Nanobody variants against glucosamine-6-phosphate isomerase

Target, glucosamine-6-phosphate isomerase: MAMNFKIFDSKGIAAKFAADLVRKQMNNNPTSIIAFAMNDEQDFFYRALQEDVAKNPVDASQIHIFDYDNNESSFKQIGVVKEQFHKADKNGNLKDDVKKVKTKENKGKLTMLVSTFNPDGSIGYREIDADDDKGLLTAREVIVLVTGPEKAKAVNRLYETSETQTNFEAANLKAHRMVTVILDHDAAQGLPADIREYYRSLFS

Starting nanobody, numbered sequentially along the chain: EVQLVESGGGLVQPGRSLTLSCAASGFTIDDYEMGWYRQAPGKQRELVAAIFGDFTGAADSVKGRFTISRDNAKNSIYLQMNSLRPEDTALYYCAARDFKTNEFYWGQGTQVTVSS

Predicted structure:
Amino acid sequence: MAMNFKIFDSKGIAAKFAADLVRKQMNNNPTSIIAFAMNDEQDFFYRALQEDVAKNPVDASQIHIFDYDNNESSFKQIGVVKEQFHKADKNGNLKDDVKKVKTKENKGKLTMLVSTFNPDGSIGYREIDADDDKGLLTAREVIVLVTGPEKAKAVNRLYETSETQTNFEAANLKAHRMVTVILDHDAAQGLPADIREYYRSLFS
Amino acid sequence: EVQLVESGGGLVQPGRSLTLSCAASGFTIDDYEMGWYRQAPGKQRELVAAIFGDFTGAADSVKGRFTISRDNAKNSIYLQMNSLRPEDTALYYCAARDFKTNEFYWGQGTQVTVSS
């Protein structure tokens, strides 16, 4: 089954769109537990998120953040207090950590993973052949921001991979029910031309 | 029961303006990627303009002439079409794209005919 791709003309617009989806999630589900592992996408993404929330404030008082990017200042700027911010360790266990912040409202369930995949096809800070025993892909919804020409081969591998293949981490994304892949023009060159035109955004 | 109802089409002379409206019910338009599409006889349907939150855009063929806008209080989108040309003659559709599922909801279309 085709993944939900969205293709933008530039890295900047792609990051703004990804950030707006996250802001809407926080606004629509004020008890969200969200994990962030943006790696090389973090500069454009966090700036866009700060700008979007400044323009469209959200009530972050019940949000919990698990951050692999070590970017506490960005979340402080959008109203996440220290008790709701959790530094995530790539060697730790996200499933266990999410349970520790359980309330009646959030039910100890990871609501959203916001990440990228790397030129080798690994997700966030994971190894290419990692299994998902740390719970990242248990998130109800996954957003991946993937920009730059060095990502195009990984995007091609993701598109070409069947969900029945088990030796490639991107197959886990294809098995997930709710994945949005947000691409800039350069990363999207890994997709066939007709697919690029189908998912192309007019937003600028 | 999602519904999209277009209005405002008609016959206009070249160089004139026309405003299309699309009233939505059954969902909140600010949560969807809303768009105007058009299909001329014998041609493929094409995206003309789109709006999602603060993001707007228009196809190159109409950029500078057509502007999409939104009124959340009326749960409606609009297409302001200026400097109309005979090649803009088409059936114009309002559409909503559910971003998470990639499903489209379509209106019935409103005809715009640009002729002397």

All structures and binding effects here are computed predictions rather than measurements.

The first variant is Phe99Asn in the binder's CDR3. Phe99 rests against target Lys6, Phe17, Leu21 and Thr180 and makes a backbone hydrogen bond to target Asn4. Predicted verdict: destabilizing for binding. No reliable pose emerges, suggesting that this arrangement depends on the ring. The starting design remains the baseline.

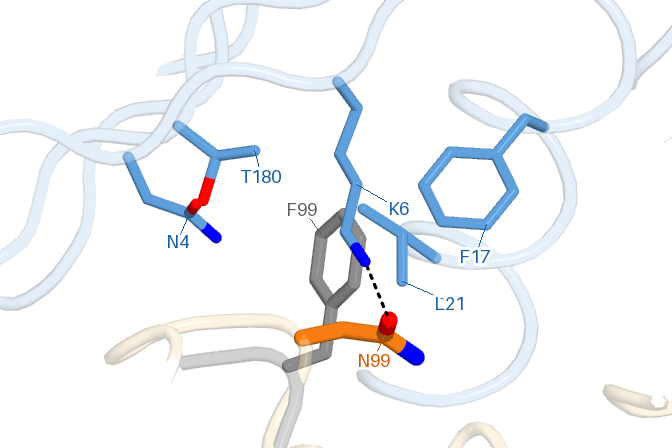
Phe99Asn, with the old side chain gray, the new one orange, and target Asn4, Lys6, Phe17, Leu21 and Thr180 blue. In every panel, a dashed line is a polar contact in that particular model; the text follows the consensus of the predictions, so the two can differ.

Phe55Thr replaces a CDR2 ring that touches target Lys16, Phe17, Asp20 and Phe203. The mutation improves predicted binding and enters the baseline. Thr55 keeps Lys16 and Phe203, while the pose shifts and binder Glu33 and Ala50 reach target Leu202. The smaller side chain may let the nanobody settle differently.

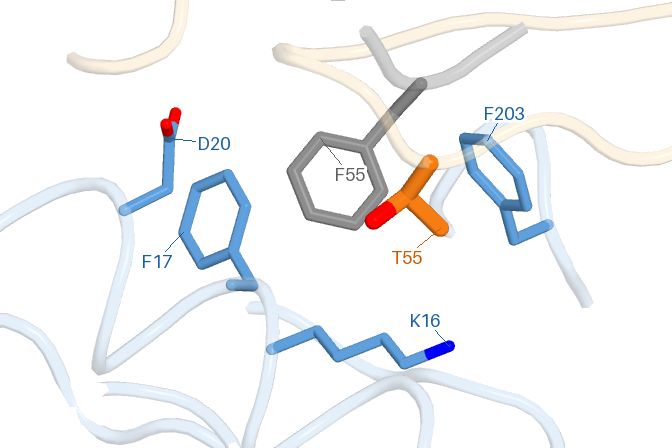
Phe55Thr with target Lys16, Phe17, Asp20 and Phe203.

Asn102Val removes a CDR3 amide that hydrogen-bonds to target Asn4 and Lys6 and lies against Tyr199. Predicted binding is severely impaired. The pose is uncertain, perhaps because this baseline needs hydrogen bonds that valine's side chain cannot make.

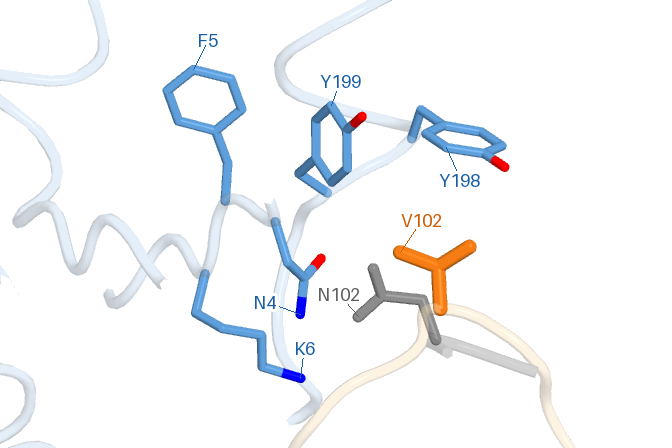
Asn102Val with target Asn4, Lys6, Tyr198 and Tyr199.

Asn102Ser puts a hydroxyl in place of the same amide facing target Asn4 and Lys6. Predicted verdict: strongly destabilizing. The binder again has no dependable placement. Serine is polar, but probably too short to reproduce the amide's bonds.

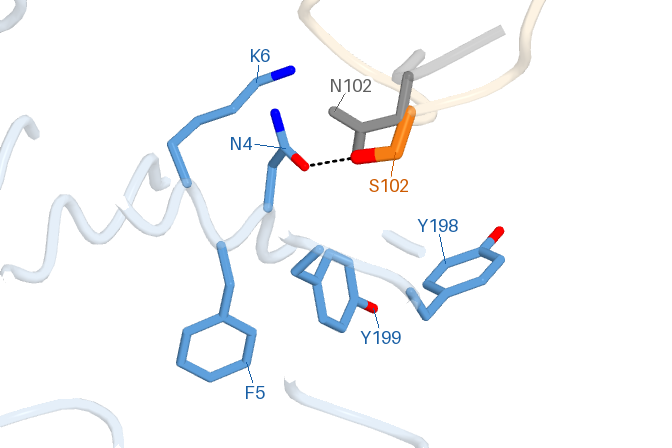
Asn102Ser with target Asn4, Lys6, Tyr198 and Tyr199.

Phe52Ile changes a CDR2 ring seated among target Phe8, Ile13, Lys16, Phe17 and Phe203. It greatly weakens predicted binding. No convincing complex forms, and a branched aliphatic chain likely fits this aromatic patch less well than a flat ring.

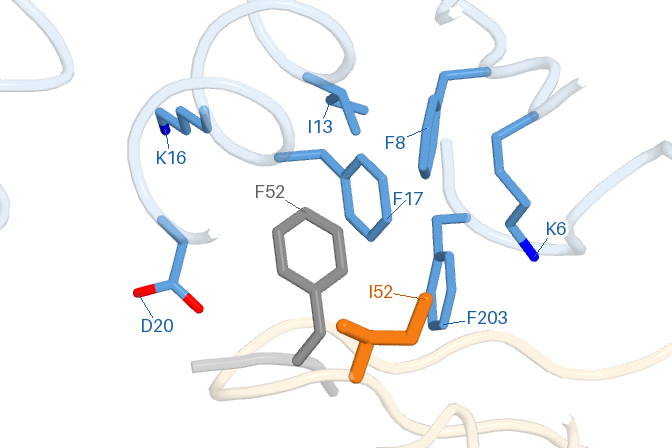
Phe52Ile with target Phe8, Ile13, Phe17 and Phe203.

Thr55Gln lengthens the binder residue touching target Lys16 and Phe203. Modelled binding is sharply impaired, and the pose is unresolved. Since threonine also outperforms phenylalanine, this position seems to prefer a compact side chain.

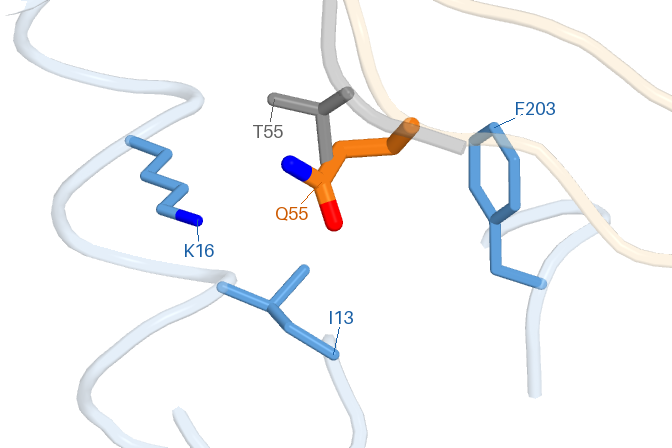
Thr55Gln with target Ile13, Lys16 and Phe203.

Phe99Asn returns on the Thr55 baseline, where the ring touches target Phe17 and Leu21 and the backbone bond to Asn4 persists. Predicted verdict: stabilizing, and the mutation is kept. Asn99 retains Phe17. Binder Asp98 and Thr101 gain backbone hydrogen bonds to target Lys6, while binder Asn102 loses its Lys6 bond and meets target Tyr198. Only Phe55Thr separates this from the earlier attempt, so its pose shift probably makes the ring dispensable.

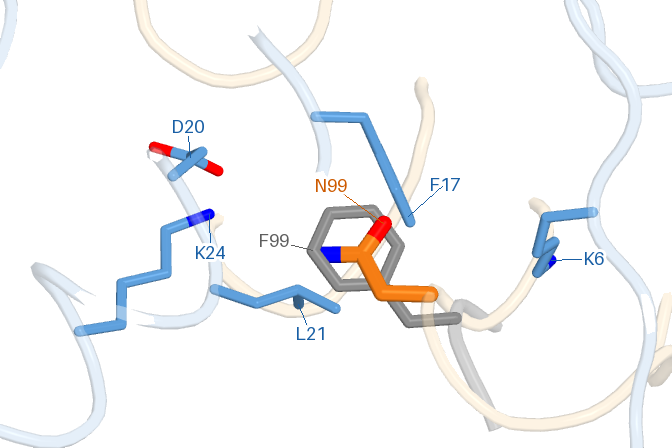
Phe99Asn with target Lys6, Phe17 and Leu21.

Glu33Tyr alters a CDR1 residue that contacts target Ser201 and Leu202 and hydrogen-bonds to the Leu202 backbone. It is predicted to weaken binding greatly. The binder cannot be placed reliably, possibly because the bulky ring cannot reproduce glutamate's bonding geometry.

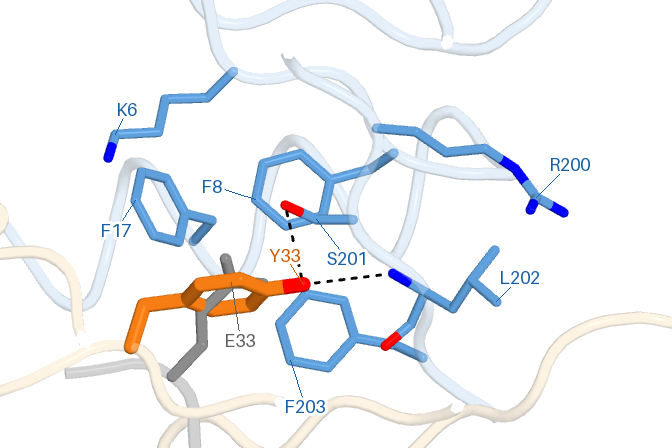
Glu33Tyr with target Lys6, Ser201, Leu202 and Phe203.

Thr101Ser trims a CDR3 residue with a backbone hydrogen bond to target Lys6. Predicted binding is essentially preserved. The bond survives, suggesting that the methyl group matters little. The baseline keeps Thr101.

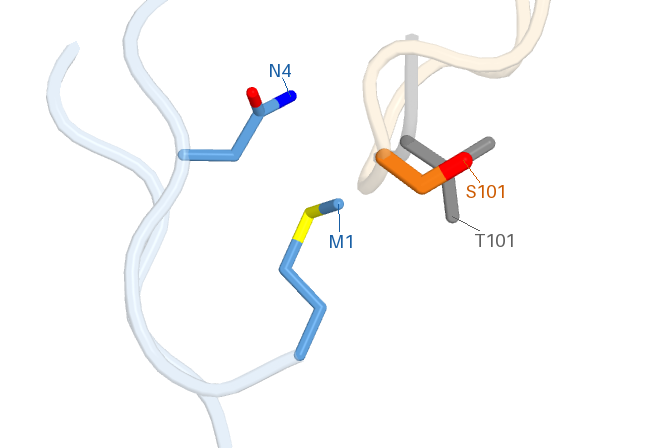
Thr101Ser with target Met1 and Asn4.

Asp30Trp replaces a CDR1 acid that holds target Lys24 through a salt bridge and a backbone hydrogen bond. Predicted verdict: strongly destabilizing. Trp30 keeps the backbone bond and lies against target Arg23, Lys24 and Asn56. That added surface apparently cannot repay the loss of the salt bridge and of the bonds from binder Asp98 and Thr101 to target Lys6.

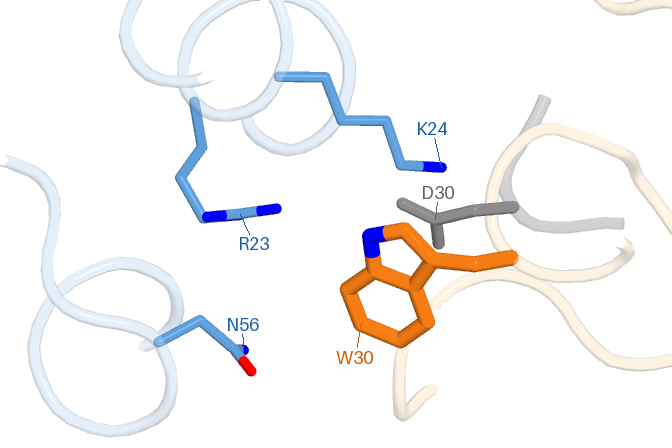
Asp30Trp with target Arg23, Lys24 and Asn56.

Phe52Met swaps out the ring that now touches target Phe8, Ile13, Lys16, Phe17, Asp20 and Phe203. It weakens computed binding by a wide margin. Met52 keeps the target phenylalanines but loses Ile13, Lys16 and Asp20, and the CDR3 backbone bonds to target Lys6 disappear. A flexible chain seems unable to span the patch.

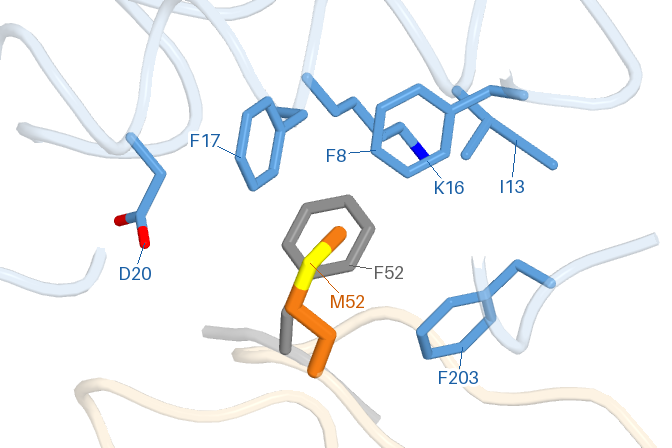
Phe52Met with target Phe8, Ile13, Lys16, Phe17, Asp20 and Phe203.

Phe52Ile recurs, now alongside Asn99, with the ring on that same patch. Predicted binding is heavily impaired. Like methionine, isoleucine reaches only target Phe8, Phe17 and Phe203, and the backbone bonds to Lys6 are lost. Hydrophobicity alone appears insufficient.

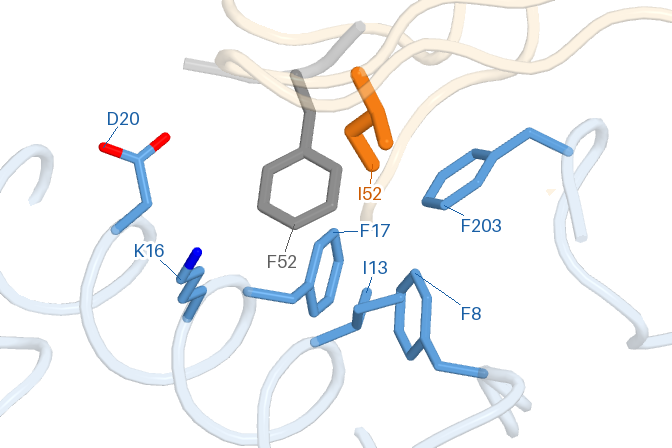
Phe52Ile with target Phe8, Ile13, Lys16, Phe17, Asp20 and Phe203.

Asn99Ile makes the binder residue beside target Phe17 nonpolar. Predicted verdict: strongly destabilizing. There is no trustworthy pose to inspect, though branching near the backbone might disturb the shape of CDR3.

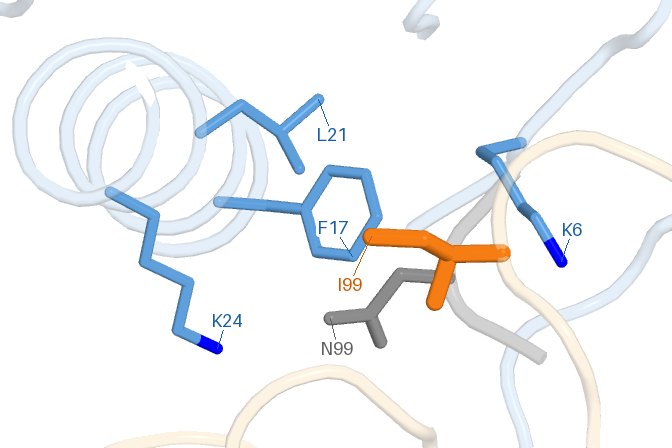
Asn99Ile with target Lys6, Phe17, Leu21 and Lys24.

Asp30Ile removes the charge paired with target Lys24. It greatly weakens predicted binding and leaves the placement uncertain. Together with the tryptophan result, this suggests that the salt bridge matters.

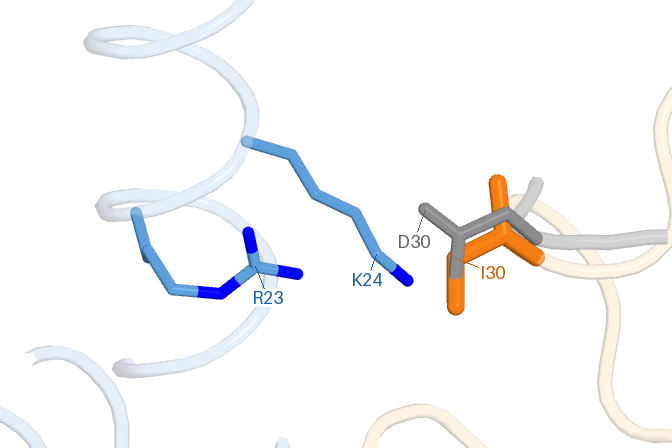
Asp30Ile laid onto the earlier design's pose, with target Arg23 and Lys24.

Glu33Gly deletes the side chain that meets target Ser201 and Leu202. Modelled binding is severely impaired. No clear pose results, plausibly because the hydrogen bond to the Leu202 backbone is gone and glycine loosens the loop.

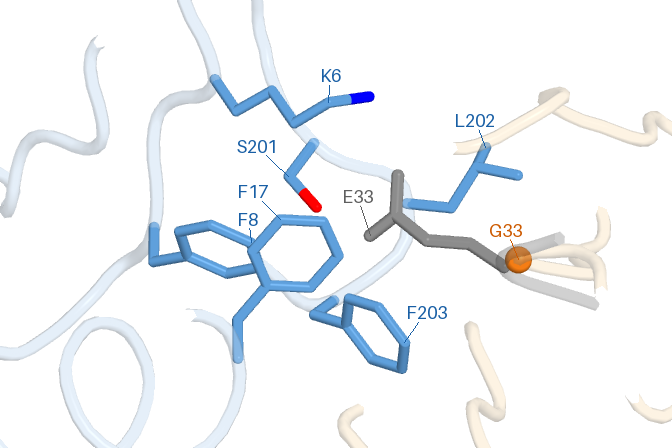
Glu33Gly with target Lys6, Ser201, Leu202 and Phe203.

Glu33Asp keeps the charge but shortens the reach toward target Ser201 and Leu202. Predicted verdict: strongly destabilizing. The pose shifts, and Asp33 pairs with target Lys24 near the like-charged target Asp20. Binder Asp30 loses Lys24, and binder Tyr37 loses Leu202. Glutamate's length therefore seems important.

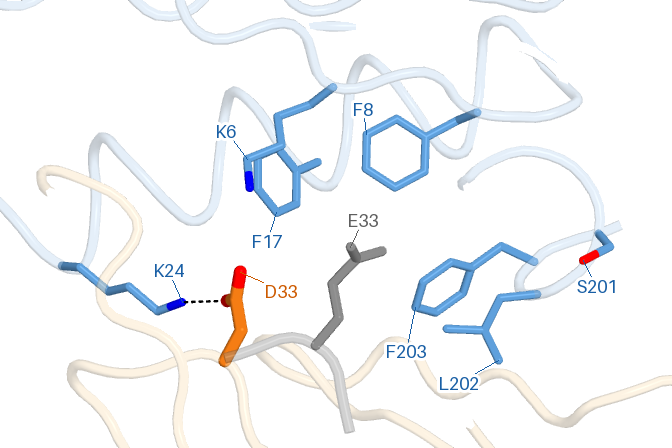
Glu33Asp with target Lys24, Ser201 and Leu202.

Asn102Val returns with the amide now bonded to target Asn4 and resting against Tyr198 and Tyr199. It improves predicted binding and joins the baseline. Val102 keeps both tyrosines, and binder Thr101 moves its backbone bond from target Lys6 to Asn4. Only Phe99Asn distinguishes this from the earlier attempt. With backbone bonds now serving the polar partners, position 102 is probably free to offer the rings a nonpolar surface.

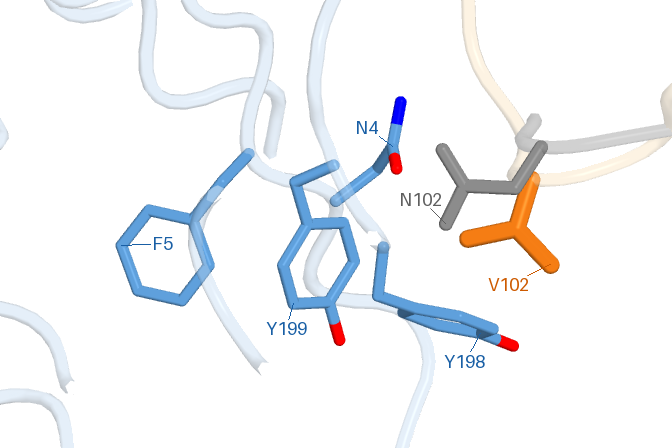
Asn102Val with target Asn4, Phe5, Tyr198 and Tyr199.

Gly57Glu adds a side chain where CDR2 only grazes target Phe203. Predicted binding is improved, and the mutation is carried forward. Glu57 lies against Phe203 as binder Thr55 gives up that contact. Its methylene groups may cover the ring better, but its charge sits near target Asp9, so the contacts explain the gain only partly.

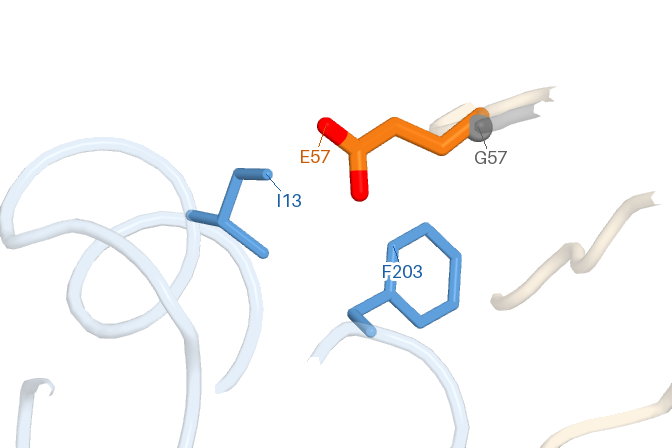
Gly57Glu with target Ile13 and Phe203.

The best design is Phe55Thr+Gly57Glu+Phe99Asn+Asn102Val. It has a confidently modelled interface and is predicted to bind far better than the starting nanobody.

Final sequence: EVQLVESGGGLVQPGRSLTLSCAASGFTIDDYEMGWYRQAPGKQRELVAAIFGDTTEAADSVKGRFTISRDNAKNSIYLQMNSLRPEDTALYYCAARDNKTVEFYWGQGTQVTVSS

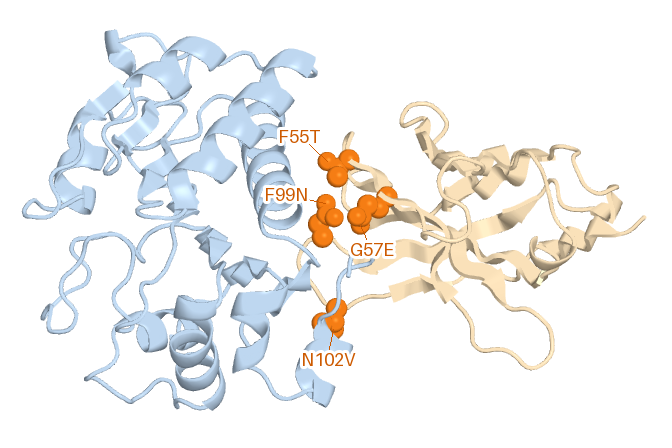
The final complex, with the target pale blue, the binder pale orange and side chains that differ from the start as orange spheres.

The predictions favor a binder that covers the target's hydrophobic surface around Phe17, Leu202 and Phe203 and pairs acids with nearby lysines. Binder position 52 does best with phenylalanine, spanning target Ile13, Lys16, Phe17, Asp20 and Phe203. Position 30 favors aspartate for target Lys24. Position 33 favors glutamate, which reaches the target's Leu202 backbone and, in the final model, Lys6.

Around these anchors, the models prefer a compact threonine at binder position 55, glutamate over glycine at 57, asparagine at 99 and valine at 102 against target Tyr198 and Tyr199. CDR3 holds target Asn4 and Lys6 through backbone hydrogen bonds, and position 101 accepts serine or threonine where tested. Context matters, since Asn99 is favored only after Thr55 is present, and Val102 only after Asn99.

The predictions argue against aliphatic substitutes at binder position 52, hydrophobic residues at 30, shorter or aromatic residues at 33, glutamine at 55 and isoleucine at 99. They also disfavor removing the amide at 102 while it still bonds to target Lys6.